A leucine on a helix of the target, the plasmid stabilization system protein from Acinetobacter, sat among several hydrophobic side chains of the starting nanobody, with charged residues nearby. Nothing here was measured at the bench: the structures and the binding effects were all computed.

Target sequence: MKVIFTKQAENDLEQIADFIALDNPIRALSFIKELEQKSLAIADMPKAFPIVSELPELNIRRRVYQNYSIFFCIEVEGIFIVRILNSTMNYTALFES

Starting nanobody: QVQLVESGGGLVQAGDSLRLSCAASGRQDEVLWSGWFRQALGKEREFVAVIFWRRGKIYYTDSVKGRFTISRDNAKNTVYLQMNSLKPEDTAVYYCARDDIDVAYNPQSDGVYFYWGQGTQVTVSS

Backbone model:
């Protein structure tokens, strides 16, 4: 099963890198690589990660890595990484549309 | 699979300019960033410059700000490093590096983290 990053998820990775690169550009690059790899590894067992309980109708699941949450959904084409956000963010408003 | 090939290195005098090129073979829609690192003899590899693909954000290490410029040509799948006002301390092997979002991570493969070129030597004599 392949993993597909949405444009928004790619922009999220760049914004995370922007935040870290203020202090440490090398760490910024290595950390977003860790997030990419944790996202790709979702395909090993996608249903091991829980559905976001605040938005049950969307079937969006969440993998936590350090201070960040990787939001994804399982579709026929593959696993779509929809957002990657700081876990403290109020993300439910971002998915309500 | 992406392969990166650097060119443009050489021996120059202090104050001269060089332009490094990094041509990527293979078409990838999922480039996250491309950049340049360098390693002087006996030193650790250090960050020089990076450009993020989607938003075009650019970062430089402090010692090259104002002298070096990273740029890209999407049609040629090529990233450049324009190095002006070169100093002897810029002497190093310069490596092109690239993170494609679909780069296979293999925990069994030591040392493979990003795509890397083979390096091109830049030598600046005083």
């Amino acid at each position: 099963m392949k993993v597909i990053f949405t444009k928004q998820a790619e922009n999220d990775l760049e914004q995370i890198a922007d935040f870290i690169a203020l202090d440490n550009p090398i760490r910024a690059l290595s950390f977003i690589k860790e997030l990419e790899q944790k996202s790709l590894a979702i395909a090993d067992m996608p249903k091991a990660f829980p559905i976001v309980s605040e938005l049950p109708e969307l079937n969006i699941r969440r993998r936590v890595y350090q201070n960040y949450s990787i939001f994804f959904c399982i579709e026929v084409e593959g696993i779509f990484i929809v957002r990657i956000l700081n876990s403290t963010m109020n993300y439910t408003a971002l998915f309500e549309s | 699979q992406v392969q990166l090939v650097e060119s443009g290195g050489g021996l120059v005098q202090a104050g001269d300019s060089l332009r490094l090129s990094c041509a990527a073979s293979g078409r990838q829609d999922e480039v996250l960033w491309s950049g340049w690192f360098r390693q002087a003899l006996g030193k650790e590899r250090e960050f020089v410059a990076v450009i993020f693909w989607r938003r075009g954000k650019i970062y430089y290490t402090d010692s090259v700000k104002g002298r070096f410029t990273i740029s890209r040509d999407n049609a040629k799948n090529t990233v450049y490093l324009q190095m002006n006002s070169l100093k002897p301390e810029d002497t190093a092997v310069y490596y092109c590096a690239r993170d494609d979002i679909d780069v296979a991570y293999n925990p069994q493969s030591d040392g493979v983290y990003f795509y890397w070129g083979q390096g091109t030597q830049v030598t600046v004599s005083s």

Numbering runs sequentially along each chain, with no antibody scheme. The leucine was target L29, touched by binder W33, V50, F52 and F114. Each candidate was built on, and compared with, the baseline, meaning the best design up to that point.

When F52L was introduced, the prediction was much looser binding. In CDR2, F52 had lain against target E14, A17, L29 and I32, whereas the leucine candidate had no reliable pose. Leucine is hydrophobic but smaller, so it may have left too much of that patch uncovered in this setting.

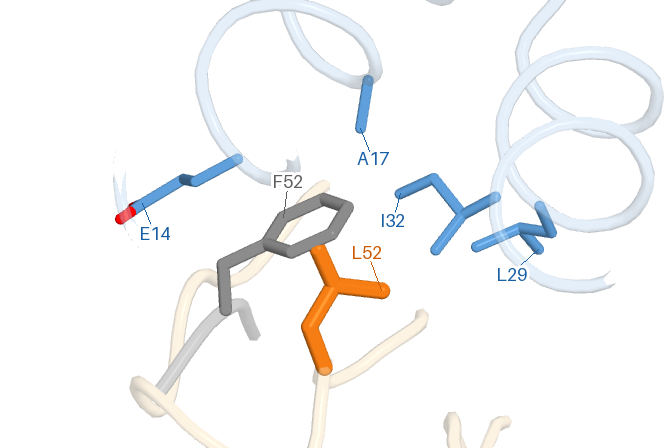
F52L beside target E14, A17, L29 and I32, with the old side chain gray, the new one orange and target residues blue. Dashes in these pictures mark polar contacts in a single prediction; only those that persist from model to model count as bonds in the text.

F52N in the binder was expected to lower affinity sharply. No dependable placement emerged. Asparagine is short and polar, and probably offered little to the nonpolar surface the ring had covered.

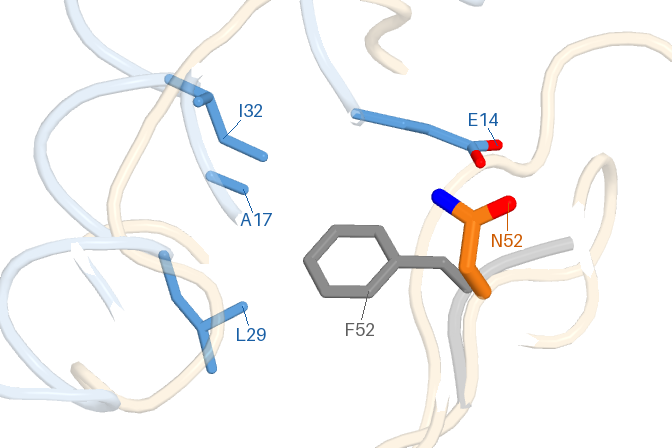
F52N laid onto the earlier pose, near target E14, A17, L29 and I32.

Introducing V50N greatly lowered predicted binding. This CDR2 valine had rested on target L29, and the complex became uncertain without it. The two side chains are similar in size, so the likelier cost was burying an amide against a leucine, which cannot hydrogen bond through its side chain.

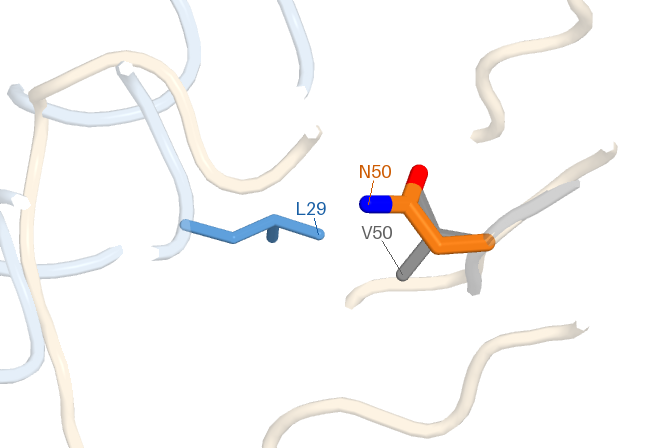
V50N superimposed on the earlier pose, next to target L29.

For W33R, the computed verdict was unfavorable. The CDR1 tryptophan had also leaned on target L29, and the arginine version could not be placed with confidence. Trading a broad ring for a flexible, charged chain plausibly spoiled that packing.

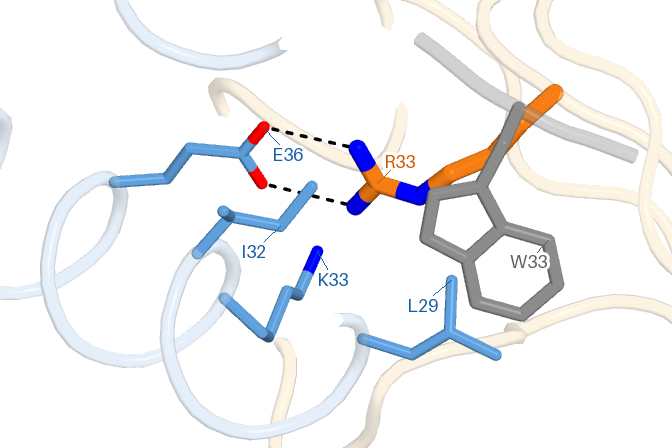
W33R with target L29, I32, K33 and E36.

Here F52Q lowered modelled binding by a wide margin. Glutamine reaches farther than asparagine, yet no trustworthy pose replaced the ring's contacts with target A17, L29 and I32. Extra length apparently did not make a polar group suitable.

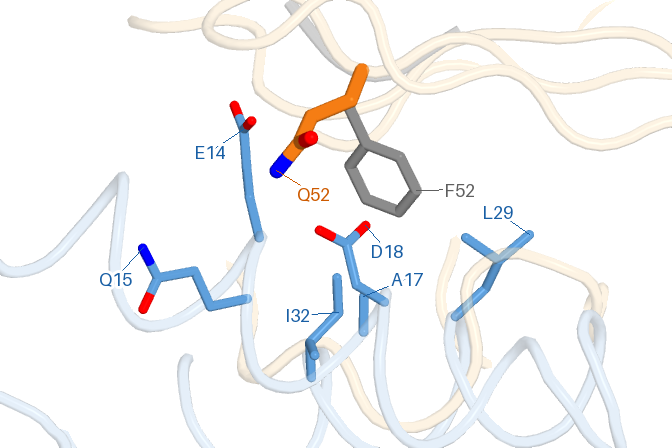
F52Q laid onto the earlier pose, among target E14, A17, D18, L29 and I32.

There was reason to expect that R55H+D99Y made binding much weaker. Binder R55 in CDR2 had formed a salt bridge with target D18 and a backbone hydrogen bond with E14, while D99 in CDR3 had paired with target K33. The candidate lacked both charges and had no clear pose. Either loss could have been responsible.

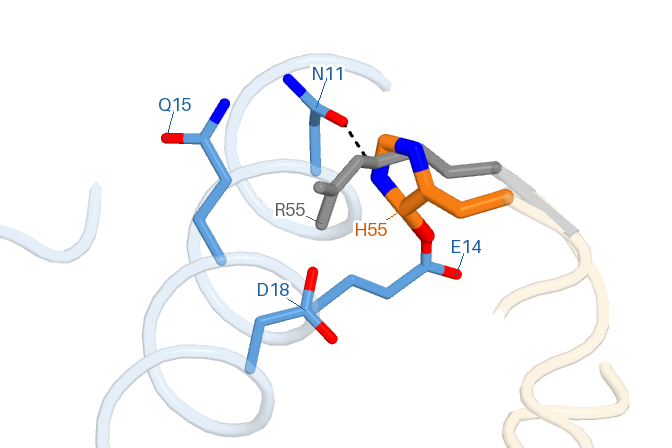
R55H near target N11, E14, Q15 and D18.

With L32W introduced, the model pointed to far looser binding. Binder L32 in CDR1 had fitted against target L13 and I32, and no convincing arrangement was found for tryptophan. Since both are hydrophobic, excess bulk was a reasonable suspect.

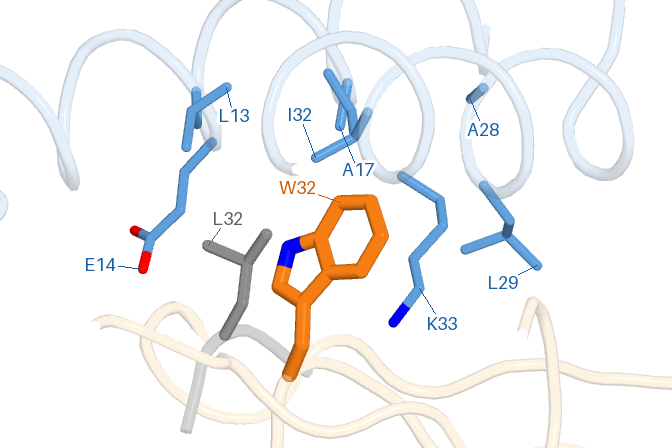
L32W with target L13, A17, L29 and I32.

L32F+I101A was expected to reduce affinity heavily. It put another ring at binder position 32 and shortened I101, which had reached from CDR3 to target F5 and E36. The pose was unresolved, and crowding at one position could not be separated from lost packing at the other.

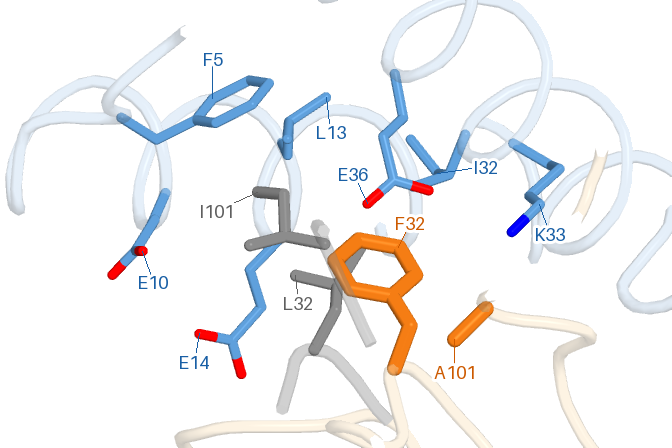
L32F+I101A near target F5, L13, I32 and E36.

Introducing R54W+D99E cut predicted binding steeply. In CDR2, R54 had made a salt bridge with target E10 and a backbone hydrogen bond with E14, despite lying near the positive K7. Tryptophan could not keep that bridge, while glutamate at 99 kept its charge but lengthened its reach. Without a reliable pose, neither edit could be singled out.

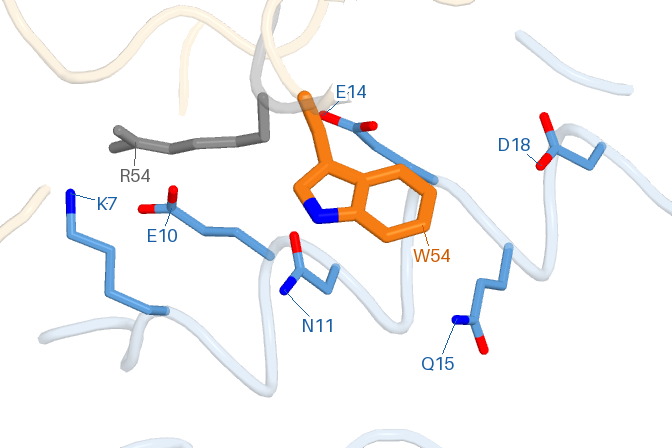
R54W placed on the earlier pose, beside target K7, E10, N11 and E14.

For D99L, the predicted verdict was strongly unfavorable. The aspartate had sat near the like charge of target E36, so removing it might have eased some repulsion, but it also removed the salt bridge to K33. The binder no longer docked convincingly, suggesting that the aspartate gave more than it cost.

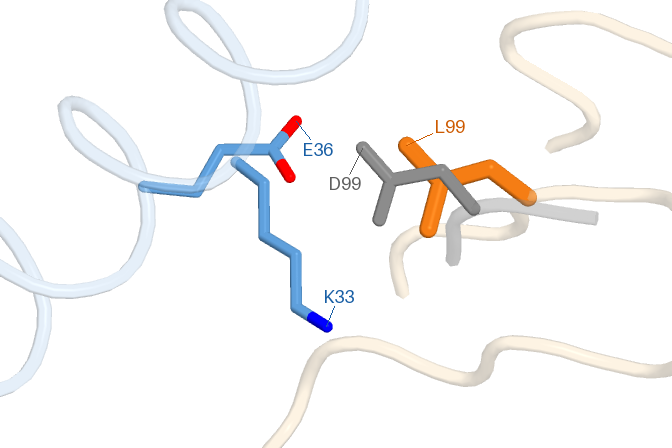
D99L with target K33 and E36.

Here W33N lowered computed binding drastically. The tryptophan's contact with target L29 gave way to an uncertain pose. Together with the arginine result, this suggested that binder position 33 needed a large nonpolar surface.

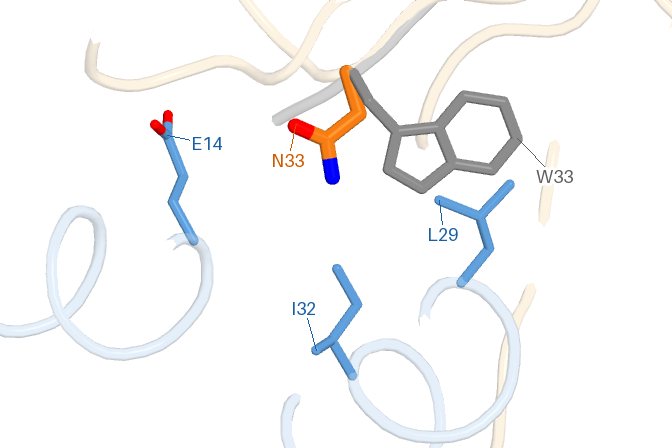
W33N overlaid on the earlier pose, near target E14, L29 and I32.

There was reason to expect that L32W+Y105R made binding far weaker. Binder Y105 in CDR3 had touched target Q37, and L32 had touched L13 and I32, but the new side chains could not be located reliably. L32W had already fared badly alone, so little was learned about arginine at 105. None of the edits so far had been kept.

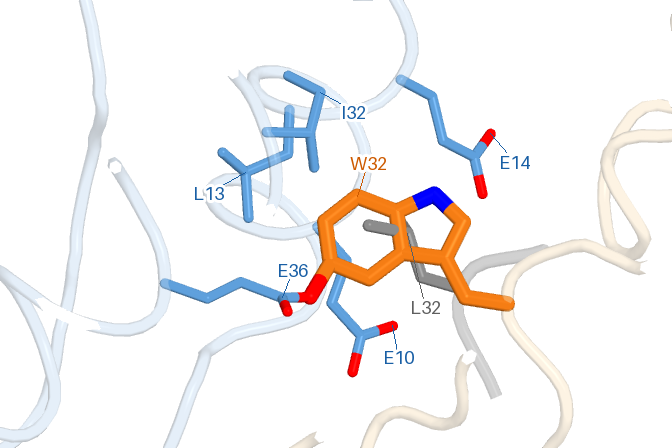
L32W near target E10, L13, I32 and E36.

When K57S was introduced, the prediction was much tighter binding. The CDR2 lysine had only grazed target D18, whereas serine hydrogen bonded to it, and binder Y59 gained a contact with target P25. Lysine looks like the natural partner for an aspartate, but a short hydroxyl side chain may have suited the distance better and let the loop settle. This candidate became the baseline.

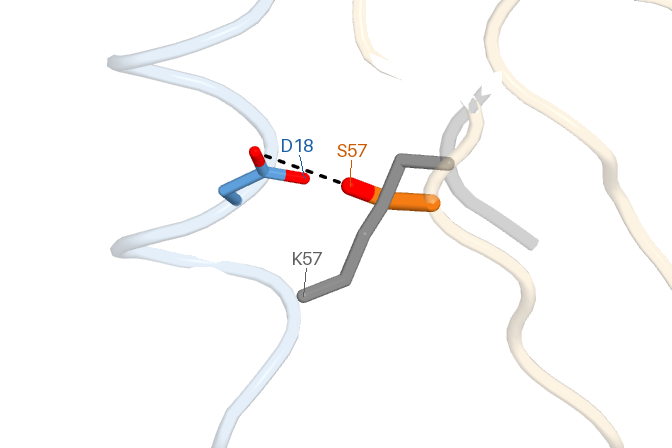
K57S beside target D18.

W53Y+D99V was expected to lower affinity greatly. Binder W53 in CDR2 had only brushed target E14, while D99 had held its salt bridge to K33. No credible pose remained. Given D99L, losing the aspartate was the likelier cause, though W53Y was never tested alone.

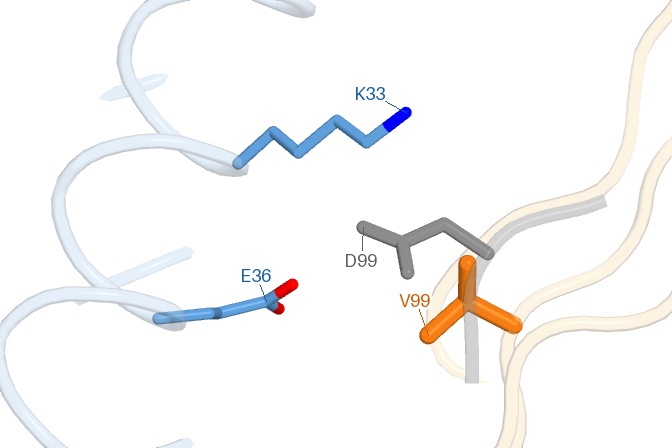
D99V with target K33 and E36.

Introducing E30Y left predicted binding about where it was. In the baseline, this CDR1 glutamate had paired with target K7 while lying against the like-charged E10. Tyrosine made no lasting contact, so the lost attraction and the relieved repulsion may have roughly cancelled. The edit was not carried forward.

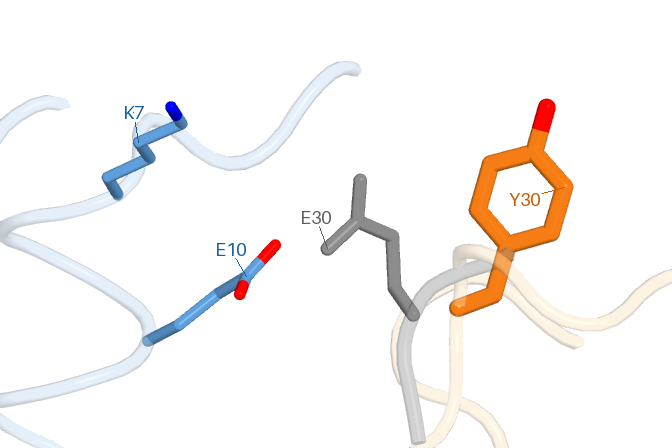
E30Y near target K7 and E10.

For F52L+Y105Q, the computed verdict was favorable. Binder F52 had touched target E14, A17 and L29 in this baseline, and leucine retained E14 and A17. Glutamine at 105 kept the tyrosine's contact with target L40 and added a hydrogen bond to the backbone of V3, a natural use for an amide beside a strand. Binder W53 also gained a backbone hydrogen bond with target E14. Both edits were kept.

F52L alone had done very poorly in the starting design, so its effect seemed to depend on context. Perhaps S57 or Q105 supplied enough anchoring to accommodate the smaller side chain. No candidate isolated either edit on this baseline, so neither could take the credit.

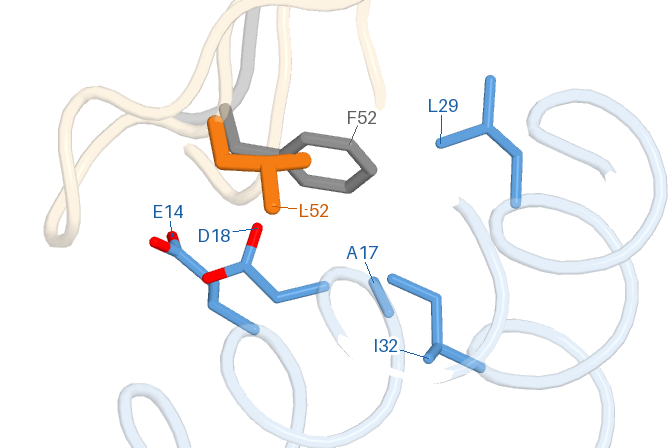
F52L with target E14, A17, D18, L29 and I32.

The best design overall carried F52L+K57S+Y105Q. It was predicted to bind far better than the start, with moderate confidence in its interface.

Final nanobody: QVQLVESGGGLVQAGDSLRLSCAASGRQDEVLWSGWFRQALGKEREFVAVILWRRGSIYYTDSVKGRFTISRDNAKNTVYLQMNSLKPEDTAVYYCARDDIDVAQNPQSDGVYFYWGQGTQVTVSS

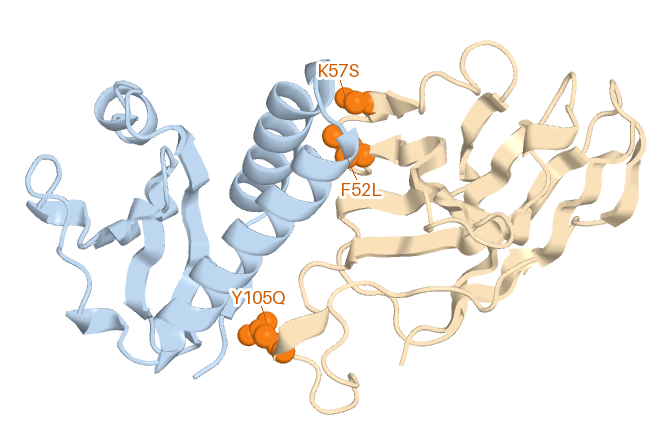
The whole final complex, with the target pale blue, the binder pale orange and the side chains that differ from the start as orange spheres.

For this target, the predictions favored hydrophobic cover over the helical face: binder W33 and V50 on target L29, a modestly sized L32 on L13, and a nonpolar residue at 52 over A17, where leucine served only alongside the other retained edits. Binder F47 on target P25 and I26, and I101 on F5, extended that cover, though neither was tested alone.

Around it, they favored well-placed polar partners: binder D99 for target K33 and a small hydroxyl at 57 for D18. The best model also had arginines at 54 and 55 for target E10 and D18, and glutamine at 105 for the V3 backbone, with less direct evidence for each. Binder position 30 tolerated a change. The predictions argued against polar replacements at 33, 50 or 52, bulky rings at 32, and giving up the aspartate at 99.